# Mutating a nanobody against a PTS sugar transporter subunit

The target was PTS sugar transporter subunit IIA from Faecalicoccus pleomorphus.

Target sequence: MEERLSIFIFNHGRFGEELIKSAELITGKIDNIQAFSLLPGMSIEDFYETVKEPVQKKEGKKLILCDLFGGTPCNVAMMISLQQKIDIVCGVNLPMLIDVVLSRGSGKSLDEIVKGALETGQKSVSTPEKIQRG

Starting nanobody, numbered sequentially along the chain: DVQLQASGGGSVQAGGSLRLSCVASQNITLFYLMGWYRQVPGSQRERVALIFLFRPFYAGSVEGRFTISRDNAKNSIYLQMNNLKPEDSAVYYCRAASGGDYWGQGTQVTVSS

The predicted pose of the binder on its target:
């Protein structure tokens, strides 16, 4: 039996924990997901040691969603990807997370999930247009 | 507020097809999520097919057999259900979400052996 995609959020502060709660208001309970927080006073080594084992223990396909390219959470995600096959997407937002969760439930490949996450994350950054044109 | 009117249910033999419709009282482009859930008596409502933003998503049990679509001009979404199985028998509800979370009246689908 193929295991569901494991979703990890690596982020500054408690942003990832709250992002999961926000997504659950829309999707319902999300299984096999975990956020890891870089908190004040943590070194890159501290964060790495915090995330290494939980990520390594999961079998099957894995995706790390990071808040900020170039930040410690993203750099640690890249360090982990050198040791195992894992995809990383930076710039996570609420629509991106929801898209990933729904895509996982639809049986899409990891490549398709990453493509959808990027497209949805980018396209959702917008300004509202007028409802009526005419 | 927002009103959703679901229709198109009915009785059909296994292998048959049905098309459900859900008409919204507002422009459907205002909703970040629209789709279909179903419920069998004694069970919780389960997700069948959704459009989130611009992308469709399907439950594994219906993938390849059901197709969700929308028609902005008619403020409607549709669920085309092909190769129906007795297990698809349920009350189907449409849902739409924006500033609130709205549900339509159910429409009964009955698939006989």
């Amino acid at each position: 039996m193929e295991e569901r995609l494991s979703i990890f959020i690596f982020n500054h502060g408690r942003f990832g924990e709250e992002l999961i709660k926000s997504a659950e208001l829309i999707t319902g309970k999300i299984d096999n997901i975990q956020a890891f927080s870089l908190l004040p006073g943590m070194s890159i080594e501290d964060f790495y040691e915090t995330v290494k084992e939980p990520v390594q223990k999961k079998e099957g396909k894995k995706l790390i969603l990071c808040d900020l390219f170039g930040g410690t959470p993203c750099n640690v995600a890249m360090m982990i990807s050198l040791q195992q096959k894992i995809d990383i997407v930076c710039g996570v937002n609420l629509p991106m997370l929801i898209d990933v969760v729904l895509s996982r439930g639809s049986g899409k490949s990891l490549d398709e999930i990453v493509k959808g996450a990027l497209e949805t994350g980018q396209k959702s950054v917008s300004t509202p247009e007028k409802i009526q044109r005419g | 507020d927002v009103q959703l009117q679901a229709s198109g249910g009915g009785s059909v033999q296994a292998g048959g097809s049905l098309r459900l419709s859900c008409v919204a009282s507002q422009n459907i482009t205002l909703f970040y999520l629209m789709g279909w859930y179903r419920q069998v008596p004694g069970s919780q409502r389960e997700r069948v097919a959704l459009i989130f933003l611009f992308r469709p998503f399907y439950a594994g049990s219906v993938e390849g057999r059901f197709t969700i679509s929308r028609d902005n001009a008619k403020n409607s979404i549709y669920l085309q259900m092909n190769n129906l199985k007795p297990e698809d028998s349920a009350v189907y509800y449409c849902r739409a979400a924006s500033g609130g979370d709205y549900w339509g009246q159910g429409t009964q689908v009955t698939v006989s052996s």

All structures were predicted, and binding outcomes were computed from their interfaces rather than measured.

## CDR2 and the target helix around D99

The first mutant combined F52L, L53Y and R55W, and predicted affinity decreased sharply. In the starting nanobody, F52 lay against target P95, I98 and L102, and L53 also touched P95. Binder R55 formed a salt bridge with target D99 and a hydrogen bond to S103, although it sat near the like-charged K108. The mutant could not be placed reliably on the target. Reduced nonpolar contact and loss of the charge pair were plausible causes.

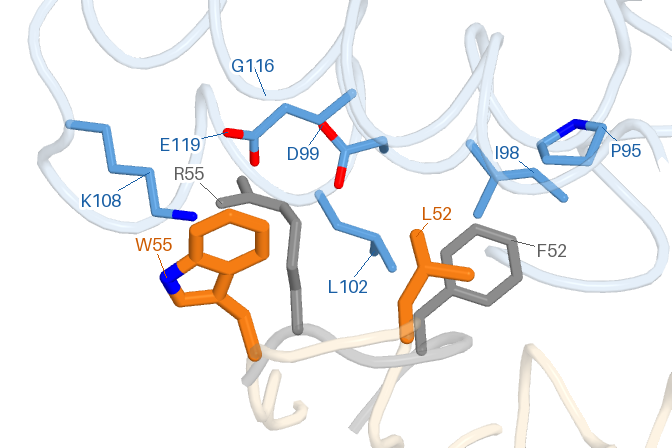
Binder mutations R55W and F52L, with old side chains in gray, new ones in orange and target residues, including P95, D99 and L102, in blue. The close-ups each come from a single predicted structure, whose polar contacts are dashed; a bond that most other predictions lack is treated as absent in the text.

R55L, F57L and Y58N, also made on the starting sequence, brought a large predicted loss. Binder F57 had covered target D99, L102 and S103, while the backbone of Y58 hydrogen-bonded to target S106. No dependable binding mode emerged. Leucine could supply neither arginine's charge nor phenylalanine's flat face, which may have mattered on this partly polar surface.

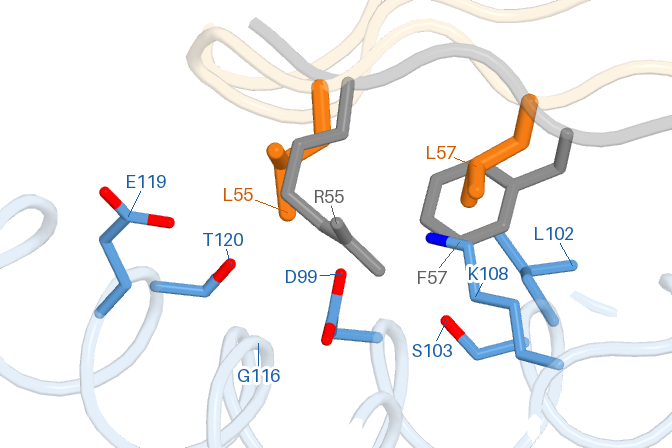
Binder mutations R55L and F57L, with target D99, L102, S103 and K108.

## CDR1 beside target I26

T29S and Y32F in CDR1, together with S98G in CDR3, increased predicted affinity. Binder residue 32 rested on target I26 both before and after, while positions 29 and 98 made no lasting contact in either form. Removing tyrosine's hydroxyl may have suited the nonpolar isoleucine, but no mutation was tested alone. This mutant became the parent sequence, the design on which further mutations were made.

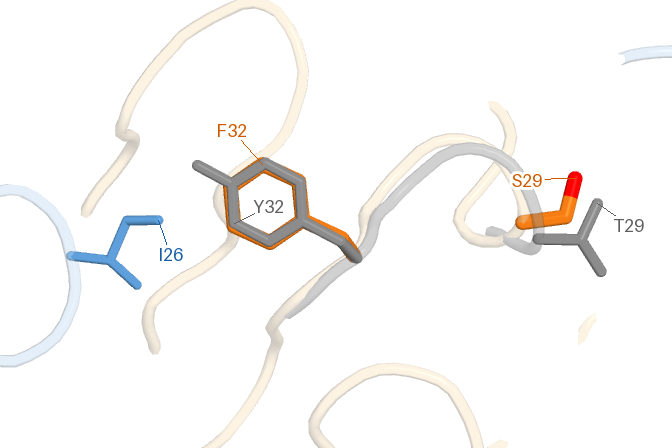
Binder mutations Y32F and T29S, with target I26.

## The CDR2 aromatics and their surroundings

The predicted effect of F54Y, F57N and Y58I was negative. Binder F54 had leaned on target E119, T120 and K123, whose side chains offer carbon surface despite their polar groups; tyrosine made no stable contact there. Binder N57 still touched target L102 and hydrogen-bonded to S103 and K108, and I58 kept the backbone bond to target S106.

Elsewhere, binder L50 met target L102, binder F52 met target D99, and the backbones of binder G60 and target G105 formed a hydrogen bond. These additions apparently did not offset the lost aromatic contacts and the disappearance of the bond between binder R55 and target S103.

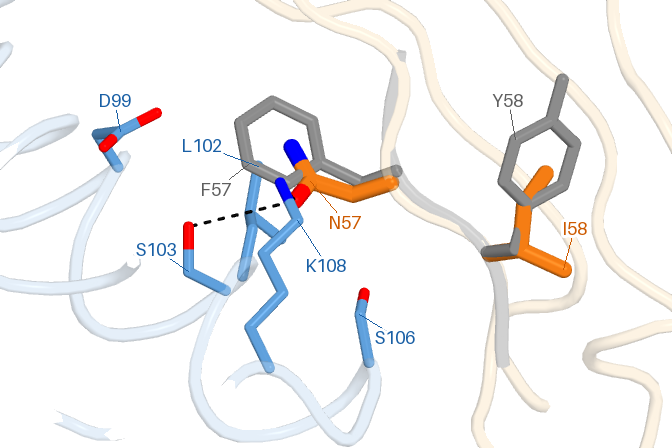
Binder mutations F57N and Y58I, with target L102, S103, S106 and K108.

F54N, F57L and R95L were predicted to be highly damaging. They removed the CDR2 rings that had faced target T120 and L102, along with the CDR3 arginine that had hydrogen-bonded to the backbone of target I26. Leucine's side chain cannot make such a bond, but the modelled complex was too uncertain to show which loss mattered most.

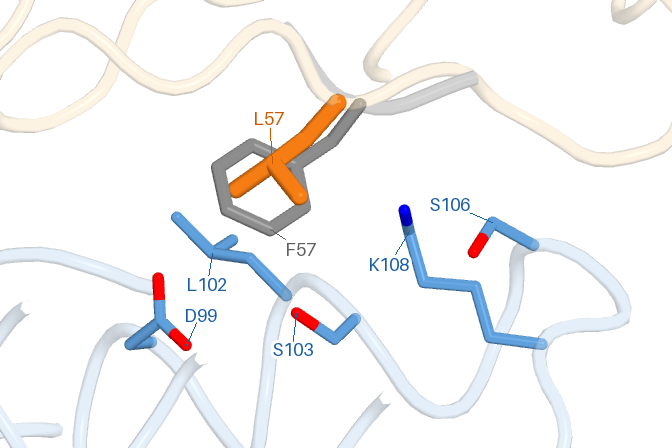
Binder mutation F57L, with target D99, L102 and S103.

L30N, P56I and G99S, one in each CDR, produced a predicted gain. None of these binder positions touched the target consistently, before or after. New contacts appeared elsewhere, however: binder L50 settled against target L102, and binder R55 added close side-chain contact to its salt bridge with target D99. An indirect effect on loop shape was one possible explanation. All three mutations were carried into the new parent sequence.

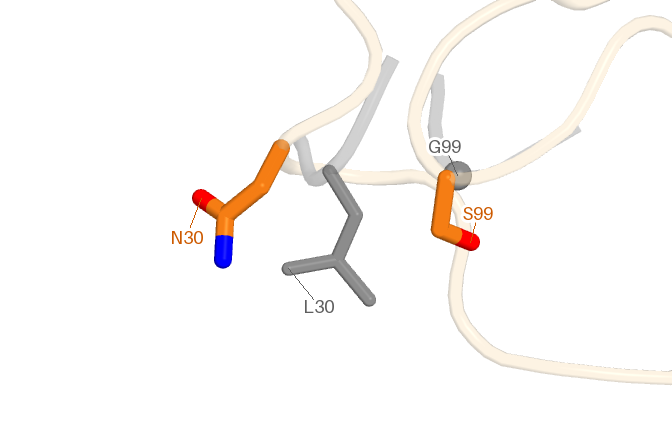
Binder mutations L30N and G99S, with no target residue near enough to be drawn.

## The nonpolar patch of target P95, I98 and L102

With F52Y, R55W and Y58S, predicted affinity fell steeply. Binder Y52 contacted target I98, D99 and L102 and hydrogen-bonded to the backbone of P95, while S58 preserved the backbone bond to target S106. Binder W55 gave up arginine's interactions with target D99 and S103, instead lying against E119 and bonding to T120. Binder F54 also lost contact with E119. The new hydrogen bonds seemed a poor exchange for the salt bridge.

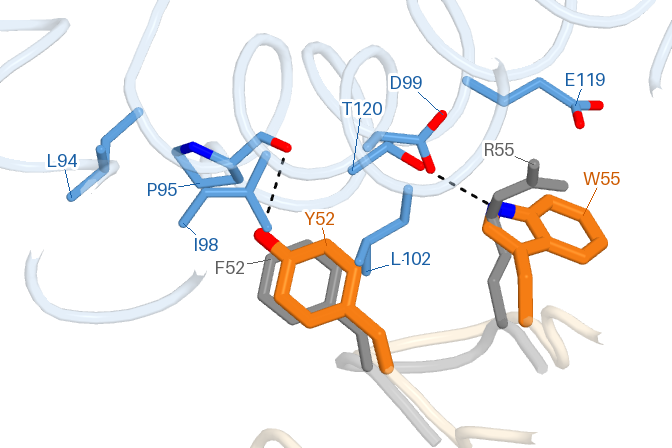
Binder mutations F52Y and R55W, with target P95, D99, E119 and T120.

F52L, R55L and F57Y were expected to hurt considerably. In the parent sequence, these residues together covered target P95, I98, D99, L102 and S103. The mutant had no trustworthy orientation from which to read new contacts. Although F57Y added only a hydroxyl, its effect could not be separated from the loss of a ring at 52 and a charge at 55.

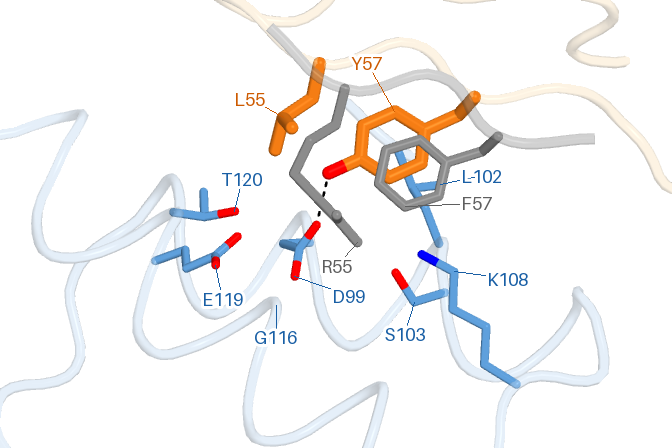
Binder mutations F57Y and R55L, with target D99, L102 and S103.

Combining F52M, F54W and R95S had a strongly negative predicted effect. A flexible chain replaced the ring on the target's nonpolar patch, and a bulkier ring replaced the one beside target E119, T120 and K123. Serine was probably too short to reach the backbone of target I26 as arginine had. These remained chemical inferences, since the mutant's placement was unresolved.

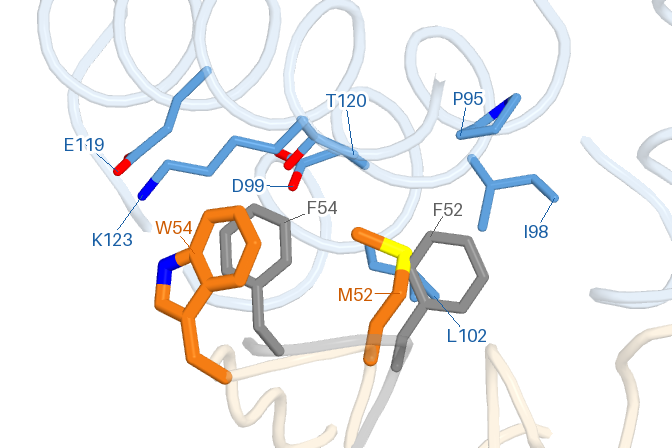
Binder mutations F52M and F54W, with target P95, I98, L102, E119 and K123.

F32Y, F52M and Y58N led to a large predicted loss. The restored binder Y32 still touched target I26, and N58 retained the backbone bond to target S106. Binder M52 reached target I98 and L102 but no longer P95, and binder R55 now lay near the positive charge of target K108. Thinner coverage of the patch and charge repulsion may have contributed, though such modest changes did not fully explain the size of the loss.

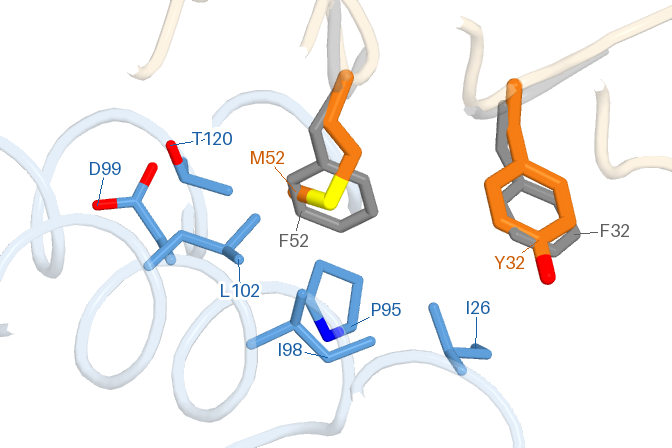
Binder mutations F52M and F32Y, with target I26, P95, I98 and L102.

For L33N, F52I and R55H, predicted affinity decreased greatly. Binder L33 had only grazed target I26, whereas F52 and R55 had engaged the nonpolar patch and target D99. No convincing complex was obtained. Branched isoleucine may have fitted less well than a flat ring, and histidine, shorter than arginine and mostly uncharged at neutral pH, was unlikely to sustain the salt bridge.

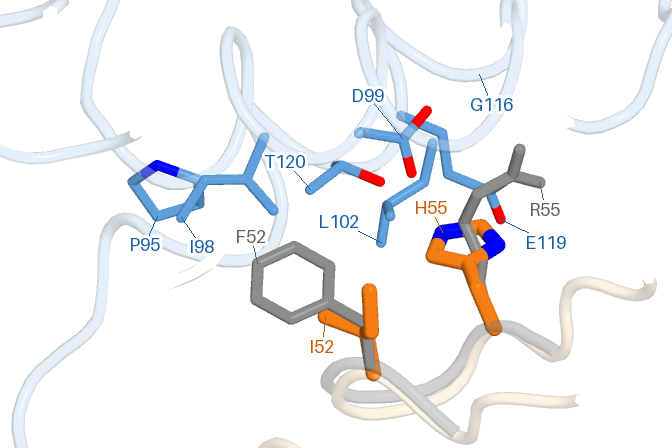
Binder mutations R55H and F52I, overlaid on the pose of the parent sequence, with target P95, I98, D99 and L102.

A mutant carrying F52L, F57W and R95I was predicted to bind far more weakly. The original phenylalanines had both contacted target L102, and binder R95 had bonded to the backbone of target I26. Shrinking one side chain while enlarging its neighbor may have spoiled their shared fit, and isoleucine offered no side-chain hydrogen bond. Where the new residues sat remained uncertain.

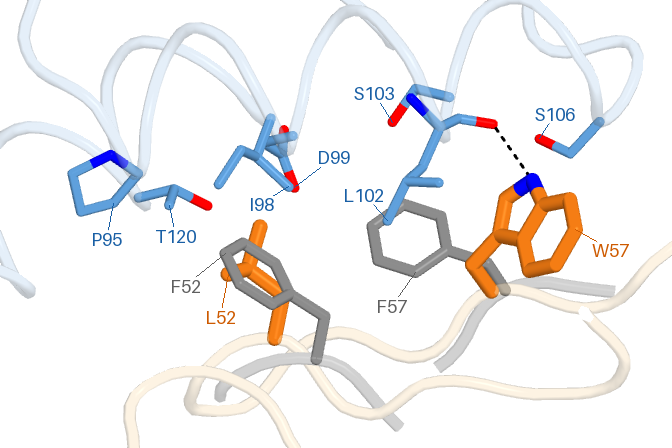
Binder mutations F52L and F57W, with target P95, I98, L102 and S103.

## CDR3 beside target I26

N30L, A97L and G98S decreased predicted affinity. Binder L97 reached target I26, where alanine had made no persistent contact. Positions 30 and 98 returned to their starting residues, still without engaging the target. The contacts did not explain the result: the reversions may have undone helpful loop effects, or the larger residue at 97 may have carried its own cost.

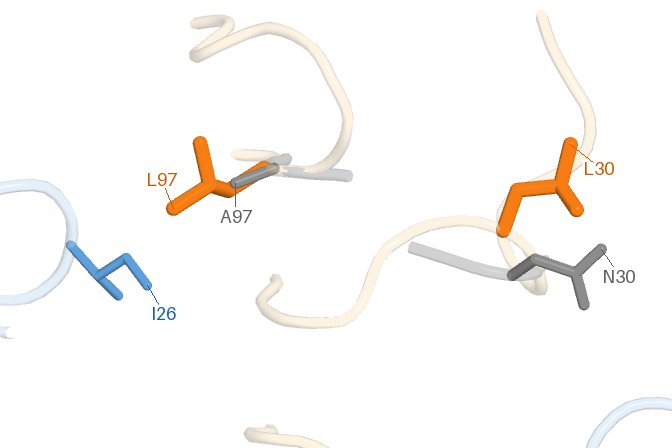
Binder mutations A97L and N30L, with target I26.

## CDR2 near target S103 and K108

R55V, F57L and Y58R were predicted to be severely damaging. Valine could not reproduce the bonds from binder R55 to target D99 and S103, and leucine offered target L102 less surface than F57 had. Arginine at 58 could in principle have kept the backbone bond to target S106, but the mutant's position was too poorly defined to tell.

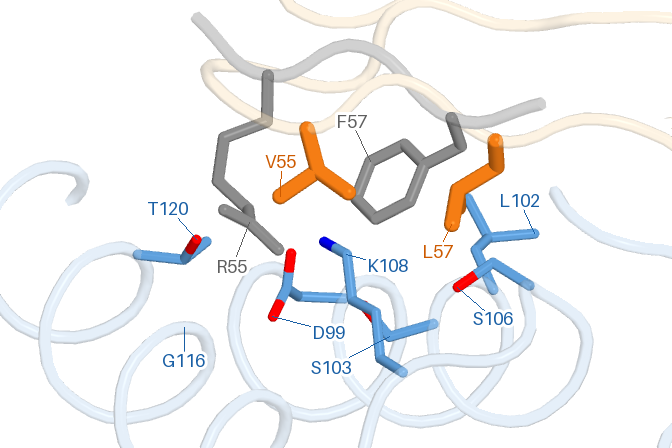
Binder mutations R55V and F57L, with target D99, L102, S103 and S106.

R55H, F57R and Y58N caused a large drop in predicted affinity. The replaced residues had contacted target D99, L102, S103 and S106, and no reliable arrangement took their place. An arginine at binder position 57 apparently did not compensate for the one removed at 55, perhaps because it displaced an aromatic ring and brought positive charge toward target K108.

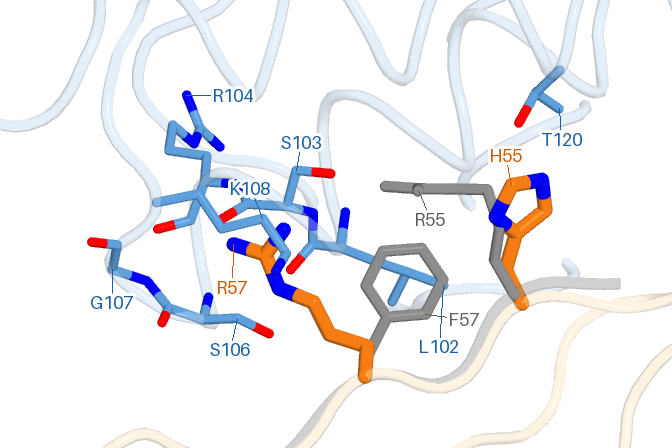
Binder mutations R55H and F57R, overlaid on the pose of the parent sequence, with target L102, S103, S106 and K108.

## The interface as a whole

The best design carried T29S, L30N, Y32F, P56I, S98G and G99S. Its predicted affinity was far higher than that of the starting nanobody, and its interface was modelled with moderate confidence.

Its sequence was: DVQLQASGGGSVQAGGSLRLSCVASQNISNFFLMGWYRQVPGSQRERVALIFLFRIFYAGSVEGRFTISRDNAKNSIYLQMNNLKPEDSAVYYCRAAGSGDYWGQGTQVTVSS

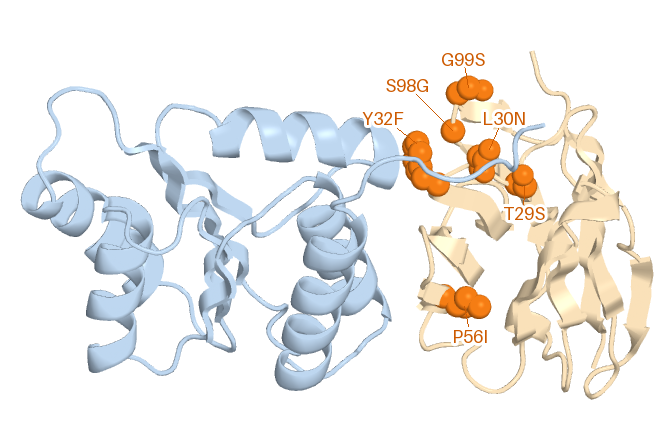
The whole final complex, with the target in pale blue, the binder in pale orange and side chains that differ from the start as orange spheres.

The predictions favored a CDR2 with three phenylalanines: F52 on target P95, I98 and L102; F54 on target E119, T120 and K123; and F57 on target D99, L102 and S103. They also favored a long, positive arginine at binder position 55, paired with target D99 and S103. Binder Y58 bonded to target S106 through its backbone, as several replacements also did, so its side-chain preference was less clear.

Around that core, target I26 met the nonpolar ring of binder F32 and accepted a backbone hydrogen bond from binder R95. Binder L50 and framework residue R47 both lay against target L102, and R47 also bonded to the backbone of target T27.

Every mutant that altered binder position 52, 54, 55, 57, 58 or 95 lost predicted affinity, although the mutations always came in groups and none could be blamed alone. The predictions therefore argued against resizing those rings, making them more polar or removing those arginines, even where new contacts appeared. They favored keeping the core intact, with phenylalanine at 32 and changes at loop positions outside direct contact with the target.